Fitting an antibody to sporulation initiation phosphotransferase F

An exposed phenylalanine, with two more beside it on the same helix and charged residues nearby, marks this site on sporulation initiation phosphotransferase F. The binder is an antibody Fv. Every structure here is a computed model, and every verdict on binding is a prediction drawn from it, not a measurement.

The target: MPRPLILTIDDSKALRLFIAKALANFQCDTDEASNGFNAFFAIERARPDLILLDVLMPVMEGWETLRRLKAAPELADIPVIMLTSPADRPLIAELLTMGAAGTVMKPFNEAALLEAIKPVLKLKPAKR

The starting antibody: VH: QVQLQESGPGLVKPSETLSLTCTVSGFSSSLTFFHWVRQAPGKGLEWLGVINSMGLAGYNTPFTSRLTISVDTSKNQFSLKLSSVTAADTAVYYCARERKGAFDHWGQGTLVTVSS VL: EIVLTQSPDFQSVTPKEKVTITCRASQSVSSYLHWYQQKPDQSPKLLIKHASTLVSGIPSRFSGSGSGTDFTLTINSLEAEDAATYYCQQSRDTKSTFGQGTKLEIK

Here is the predicted structure of the unmutated complex.
């Protein structure tokens, strides 16, 4: 299998950097977007194999981004893992019903992130 | 095969609003991005902004207060409005389709002259 | 804003010569760099996408290379019809930019 592409959509540069560093230990490529509009540009430019999507972005951008991804037939099969906060706990069941492939609760470490990815995308460790 | 055609007035008075429409054959419901680019006489290409079929738009920073891009999917059209124009806005205006970041189809361009 | 700087601004060239045009980005654009040809009174025409992919219908004498910040367009045996202005464009994010252009004239 060629190197999978993982797109992170989150308005926090620090979190995007943390995720990119964690994934650098694996044979994959990464891309990022800071909001929903840039996310759709990034997806069109290079289709990801997995999307990590923040729920808690200004003006419900994460919720709306998920809805639009799953409403578009050509994009609906891309697995989406939601990056949630404790405030999003009441919404988790609905996010899964909308078609999210899973969730991971912030704050998370590398192990928690990889555990969330494992069911939806096979990652091979980077060769040293 | 995608074709793009710009239309609109070729002459606009200073301080008024420049309004152009791009008609697209094969306008798709898929995620497709369309751009406006202009070129002042004897000058290089200047990117103005972008819109997708869902109506999400982005603008070049100097134009954020004067530029509006919109889409009408029922007419296979997207449009540009640039307010408060001056002679510096005289240019050939192009619309273009973007595929994976590259502008693979361009309209013929339309010259807009800002003159009193 | 990502600034693209082309070199040279202008070059007078003889047919059959090899021509090299460079584009330098102010920050990395990965491989999201594209090349266009524009002849007088015509729309730009895409030549190379994603740094090195030749667009269908473009003559094989055109090639592109580079990644990150340094990119090159090469014409390996210039033809008279290649007299034009050439632009690079980056698409790393939605705010695209163009280089200032390189004009090639036939000597």
């Amino acid at each position: 299998m060629p190197r999978p592409l993982i797109l992170t959509i989150d308005d926090s540069k620090a979190l995007r950097l943390f995720i990119a560093k964690a994934l650098a230990n694996f044979q994959c490529d990464t891309d990022e977007a800071s909001n929903g509009f840039n996310a759709f540009f990034a997806i069109e430019r290079a289709r990801p194999d997995l999307i990590l999507l923040d729920v808690l972005m200004p003006v419900m951008e994460g919720w709306e981004t998920l809805r639009r991804l799953k409403a578009a037939p050509e994009l609906a099969d891309i697995p989406v893992i939601m990056l949630t906060s404790p405030a999003d706990r009441p919404l988790i069941a609905e996010l899964l019903t909308m078609g999210a492939a899973g969730t991971v609760m912030k704050p998370f470490n590398e192990a928690a992130l990889l555990e969330a990815i494992k069911p939806v995308l096979k990652l091979k460790p980077a060769k040293r | 095969q995608v074709q793009l055609q710009e239309s609109g007035p070729g002459l606009v008075k200073p301080s008024e609003t420049l309004s152009l429409t791009c008609t697209v054959s094969g306008f798709s419901s898929s995620l497709t991005f369309f751009h406006w680019v202009r070129q002042a006489p004897g000058k290089g290409l200047e990117w103005l902004g972008v819109i997708n079929s869902m109506g999400l738009a982005g603008y070049n920073t100097p134009f954020t207060s004067r530029l509006t891009i919109s889409v009408d999917t029922s007419k296979n059209q997207f449009s540009l409005k640039l307010s408060s124009v001056t002679a510096a806005d005289t240019a050939v205006y192009y619309c273009a389709r973007e595929r994976k970041g590259a502008f693979d189809h361009w309209g013929q361009g339309t010259l807009v002259t800002v003159s009193s | 804003e990502i600034v693209l700087t082309q070199s040279p601004d202008f070059q007078s060239v003889t047919p059959k010569e090899k021509v090299t045009i460079t584009c330098r980005a102010s920050q990395s654009v990965s491989s999201y760099l594209h090349w266009y040809q524009q002849k007088p009174d015509q729309s730009p025409k895409l030549l190379i996408k994603h740094a090195s992919t030749l667009v269908s219908g473009i003559p094989s004498r055109f090639s592109g290379s580079g990644s990150g910040t340094d990119f090159t367009l090469t014409i390996n045996s210039l033809e008279a019809e290649d007299a034009a202005t050439y632009y690079c464009q980056q698409s790393r994010d939605t705010k695209s930019t163009f280089g200032q252009g390189t004009k090639l004239e036939i000597k």

That phenylalanine is F41, and its neighbors are F37 and F40. Antibody residues carry VH or VL and are numbered sequentially along each chain; residues without a prefix are the target's. Each mutant is made from the best design so far, called the parent.

VL R92, in CDR-L3, makes a backbone hydrogen bond with the target's R45. Is VL R92E a predicted upgrade over the parent? No, it is a sideways move, and the parent stays. The glutamate forms a salt bridge with R45, but VH L31 loses its contacts with F40 and E44, and VH F33 leaves F37. These losses may cancel the benefit of pairing the charges.

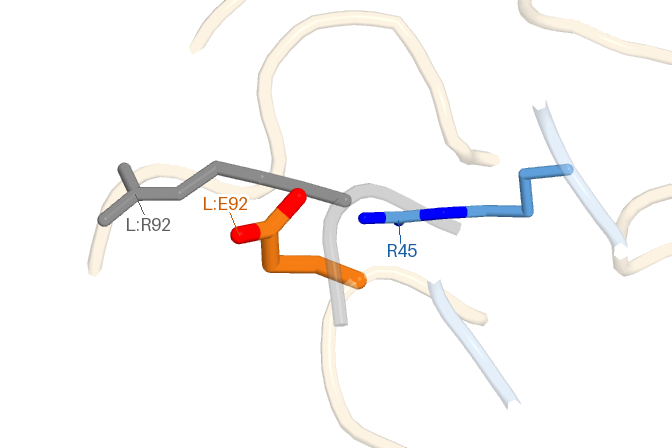
VL R92E beside R45, with the old side chain in gray, the new one in orange and the target in blue. Each close-up shows one of several predicted models, with close polar atoms joined by dashes; the text follows the consensus of the predictions, so the two can differ.

VH L31, in CDR-H1, rests against F40 and E44 and has a backbone hydrogen bond to E74. True or false: VH L31I weakens predicted binding. True, and the change is dropped. The mutant cannot be placed reliably, so its contacts are unknown. Isoleucine branches closer to the backbone than leucine, which may fit this loop less well.

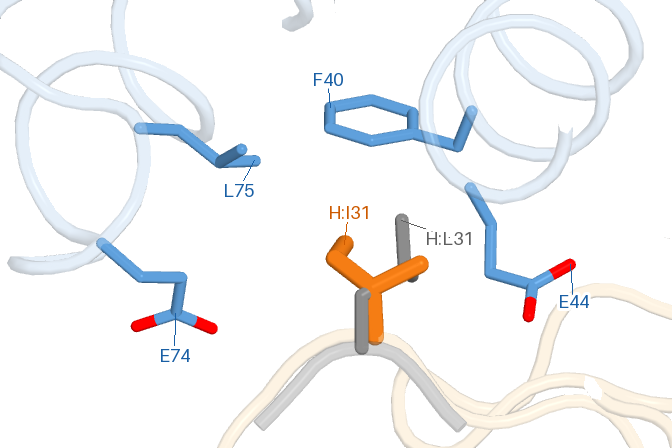
VH L31I with the target's F40, E44, E74 and L75.

VH F33N, VH V50W and VH A57L come together. In the parent, VH F33 lies against all three phenylalanines and E44, VH V50 meets F37, and VH A57 only grazes F37. Would this mutant hurt the antibody's grip? Yes, predicted binding is far weaker, and the parent stands. No dependable pose emerges. Losing an aromatic ring or crowding F37 with tryptophan could each be costly, but the changes cannot be judged separately.

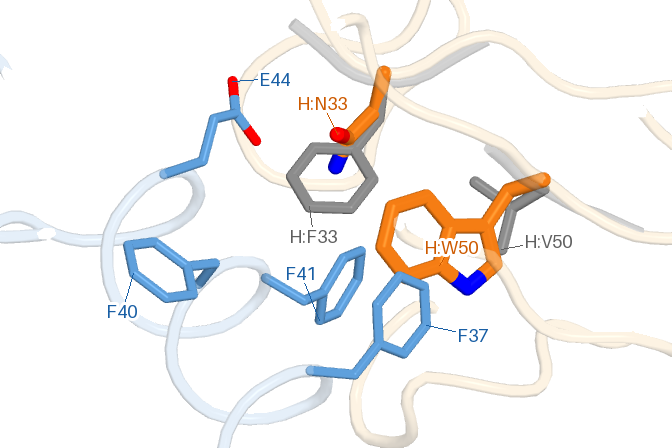
VH F33N and VH V50W laid onto the parent's pose, near F37, F40, F41 and E44.

Another mutant combines VH L31Y, VH F33R and VL D93H. The two VH residues share contacts with F40 and E44, while VL D93 brushes F41 and R45. Is this an upgrade? No, it is a large predicted downgrade and is discarded. The model leaves the binding geometry uncertain. A charged arginine seems ill suited to a phenylalanine cluster, although the other changes may contribute.

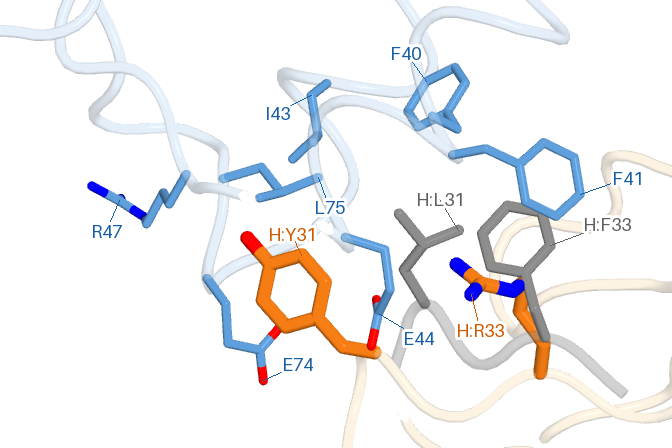
VH L31Y and VH F33R among target residues including F40, F41, E44 and E74.

VL T94 touches F37, N38 and F41 and hydrogen bonds to N38. True or false: VL T94S makes the antibody a weaker binder. False, it is predicted to bind more strongly, and this mutant becomes the parent. Serine keeps the hydrogen bond and both aromatic contacts while adding a backbone hydrogen bond to N38. Removing threonine's methyl group plausibly lets the loop settle better against the helix.

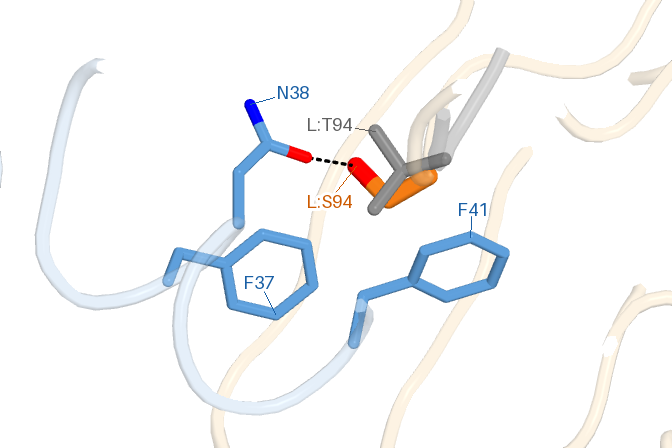
VL T94S with the target's F37, N38 and F41.

VH E98, in CDR-H3, leans on F41 with its negative charge close to that of E44. Would VH E98M hurt the grip? No, binding is expected to hold steady, so the parent is kept. Methionine preserves the F41 contact and removes the like charge, but VH K100 loses its contact with R45. Any relief from repulsion may be offset by that loss.

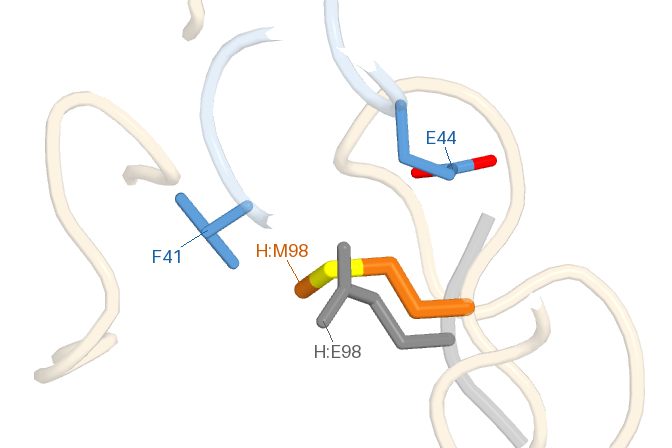
VH E98M next to the target's F41 and E44.

VH G101 makes only glancing contact with F41 and E44, as VL D93 does with N38, F41 and R45. Is VH G101H with VL D93Q an upgrade? No, the prediction is a steep downgrade, and neither change is kept. There is no trustworthy pose to explain it. One possibility is that glycine sits where a histidine ring has no room.

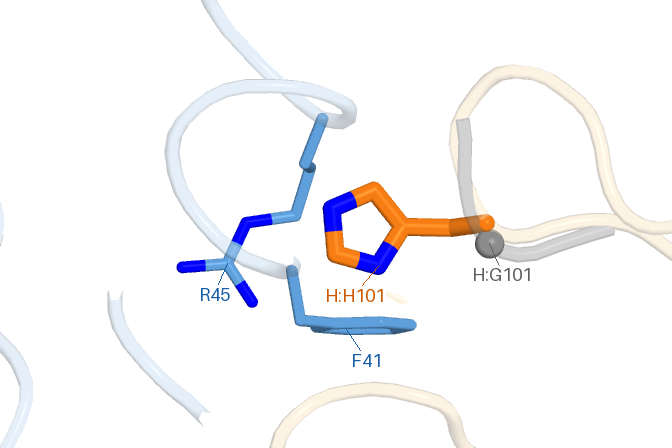
VH G101H laid onto the parent's pose, near F41 and R45.

VL Y32, in CDR-L1, lies against R45 and hydrogen bonds to it. True or false: VL Y32Q weakens binding. False; predicted binding barely shifts, and the tyrosine stays. Glutamine still touches R45 but lacks the hydrogen bond, suggesting that neither that bond nor the ring is essential here.

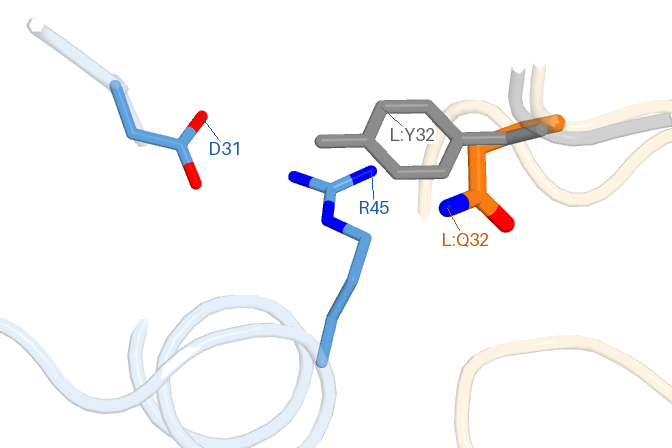
VL Y32Q with the target's D31 and R45.

Consider VH F33R, VH L56I and VL R92Y together. VH F33 covers the phenylalanines and E44, VH L56 reaches F37, F40, M60 and R68, and VL R92 has a backbone hydrogen bond to the like-charged R45. Would this mutant loosen the grip? Yes, modelled binding falls sharply, and the parent remains. Its position on the target is unresolved. Every mutant so far that replaces VH F33 fares badly, which points to that ring without isolating it.

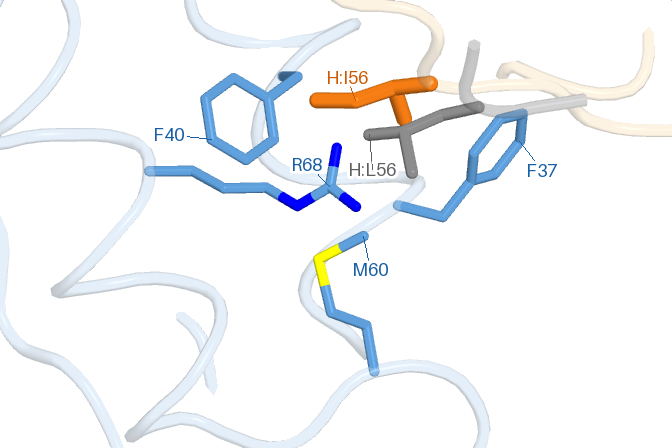
VH L56I with the target's F37, F40, M60 and R68.

VL S94 contacts F37 and F41 and holds N38 through side-chain and backbone hydrogen bonds. Is VL S94Y an upgrade? No, the prediction is about level, so serine stays. Tyrosine lies against F37, N38 and F41, retaining only the backbone bond, and VH S30 gains a backbone hydrogen bond to E74. Since a large ring is tolerated, threonine's drawback may be its branching near the backbone more than its size.

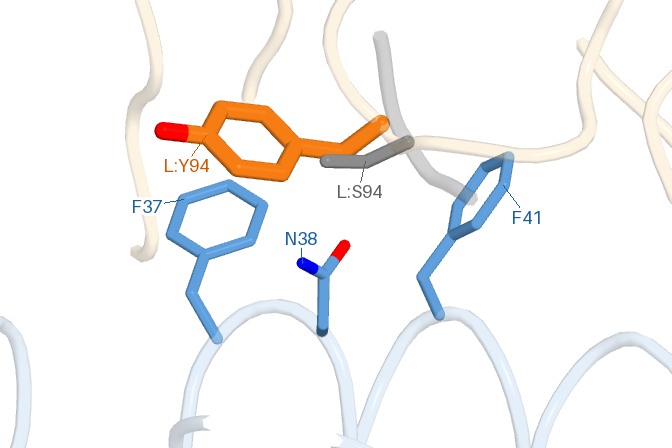
VL S94Y beside the target's F37, N38 and F41.

VH S53G, VH K100R and VL R92Q arrive as a set. VH S53 has no lasting target contact, VH K100 touches R45 and makes a backbone hydrogen bond to E44, and VL R92 still holds its positive charge near R45. True or false: this mutant binds more weakly. False, predicted binding strengthens, and all three changes pass into the new parent. VH R100 repeats lysine's contacts, VH G53 stays clear of the target, and VL Q92 keeps the backbone bond to R45 without the like charge. VH L31 shifts from F40, I43 and E44 to E74. Charge relief may help, but VL R92E alone brings no predicted gain, so added flexibility in CDR-H2 or the combination may matter too.

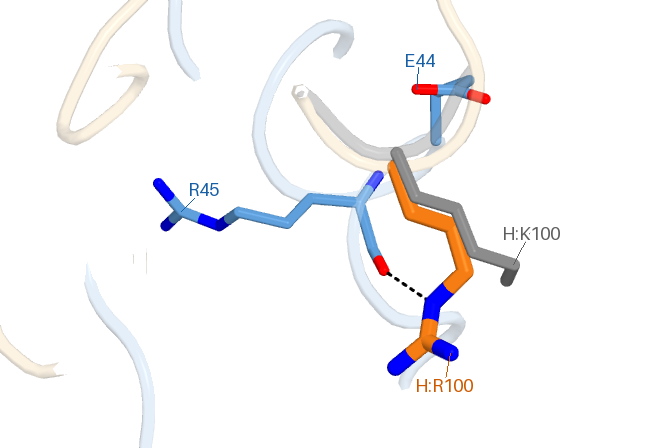
VH K100R with the target's E44 and R45.

VH R100K and VL S94G now come as a pair. The arginine engages E44 and R45, and the serine F37, N38 and F41. Would the pair hurt the grip? No, it is predicted to improve it, and both changes are carried forward. Lysine makes the same contacts as arginine, while glycine keeps only the backbone bond to N38. Elsewhere, VH S30 gains a hydrogen bond to E74, VH V50 reaches F41, and VH F33 leaves F37. Glycine may let the antibody seat itself differently, though its effect is not separated from lysine's.

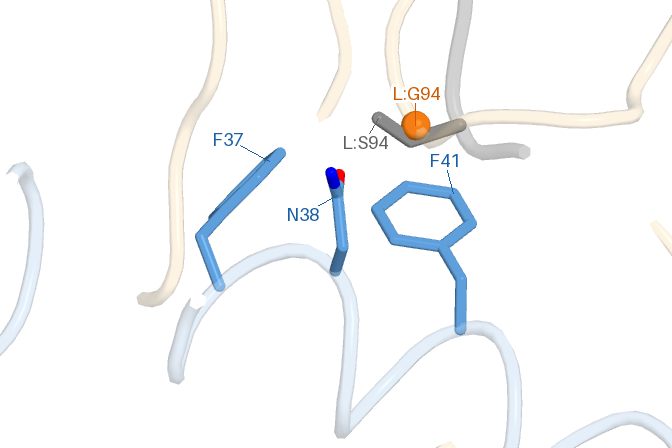
VL S94G with the target's F37, N38 and F41.

In this parent, VH E98 no longer leans on F41 but remains close to the negative E44. Is VH E98S an upgrade? Yes, it is a predicted upgrade and becomes the parent. Serine only skims E44, and VH V50 regains contact with F37. Methionine also removes the charge, yet gives no gain in an earlier parent, so the benefit probably depends on small size or the altered surroundings as well as neutrality.

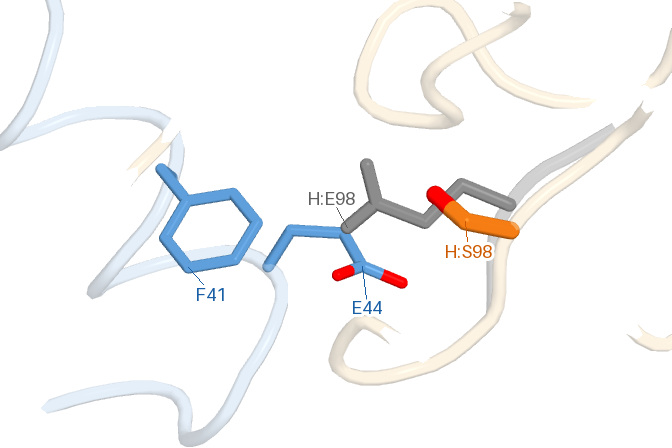
VH E98S next to the target's F41 and E44.

Take VH S98M, VL G94S and VL S96V together. VH S98 skims E44, VL G94 has its backbone bond to N38, and VL S96 makes no consistent contact. True or false: this mutant is a weaker binder. True, it is predicted to be far weaker and is set aside. VH M98 and VL S94 both press on F41, and VL V96 grazes it. VL S94 hydrogen bonds to N38, but the backbone bond is gone, and VH L56 loses R68. New backbone bonds from VH G101 to E44 and VL S91 to R45 evidently do not compensate. The methionine and serine are each acceptable in earlier mutants, so the valine or collective crowding around F41 may be responsible.

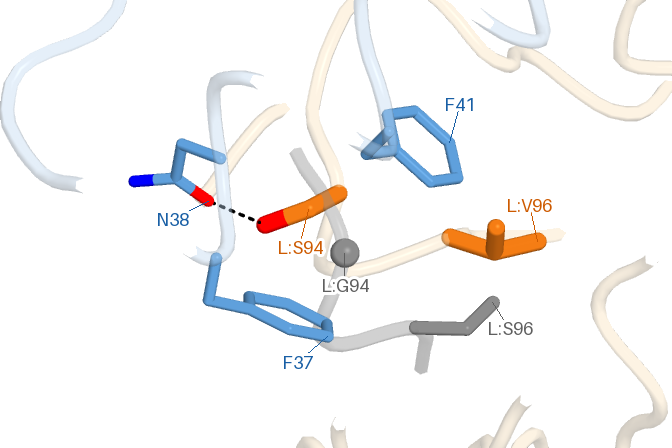
VL G94S and VL S96V with the target's F37, N38 and F41.

The best design overall carries VH S53G, VH E98S, VL R92Q and VL T94G. It is predicted to bind far better than the starting antibody, with a confidently modelled interface.

Its sequence: VH: QVQLQESGPGLVKPSETLSLTCTVSGFSSSLTFFHWVRQAPGKGLEWLGVINGMGLAGYNTPFTSRLTISVDTSKNQFSLKLSSVTAADTAVYYCARSRKGAFDHWGQGTLVTVSS VL: EIVLTQSPDFQSVTPKEKVTITCRASQSVSSYLHWYQQKPDQSPKLLIKHASTLVSGIPSRFSGSGSGTDFTLTINSLEAEDAATYYCQQSQDGKSTFGQGTKLEIK

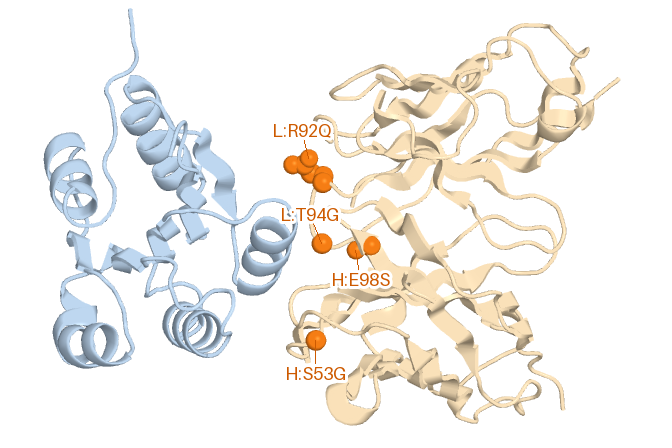
The final complex, with the target in pale blue, the antibody in pale orange and side chains that differ from the start as orange spheres.

On this target, the predictions favor a hydrophobic center: an aromatic VH F33 against F40, F41 and E44, a compact VH V50 on F37, and VH M54 and VH L56 along F40 and R68. At the edge, VH S29 hydrogen bonds to E74, and VH L31, preferred to isoleucine, meets E74 and L75.

Around that center, they favor backbone hydrogen bonds from VH K100 to E44, VL Q92 to R45 and VL G94 to N38. The best combination has small residues at VH 98 and VL 94 and a neutral one at VL 92, while either tyrosine or glutamine serves at VL 32 beside R45. Replacing VH F33, enlarging VH G101 and adding bulk around F41 at several positions at once all look worth avoiding, though each warning rests on combined changes. An added salt bridge or a larger side chain does not by itself ensure better predicted binding.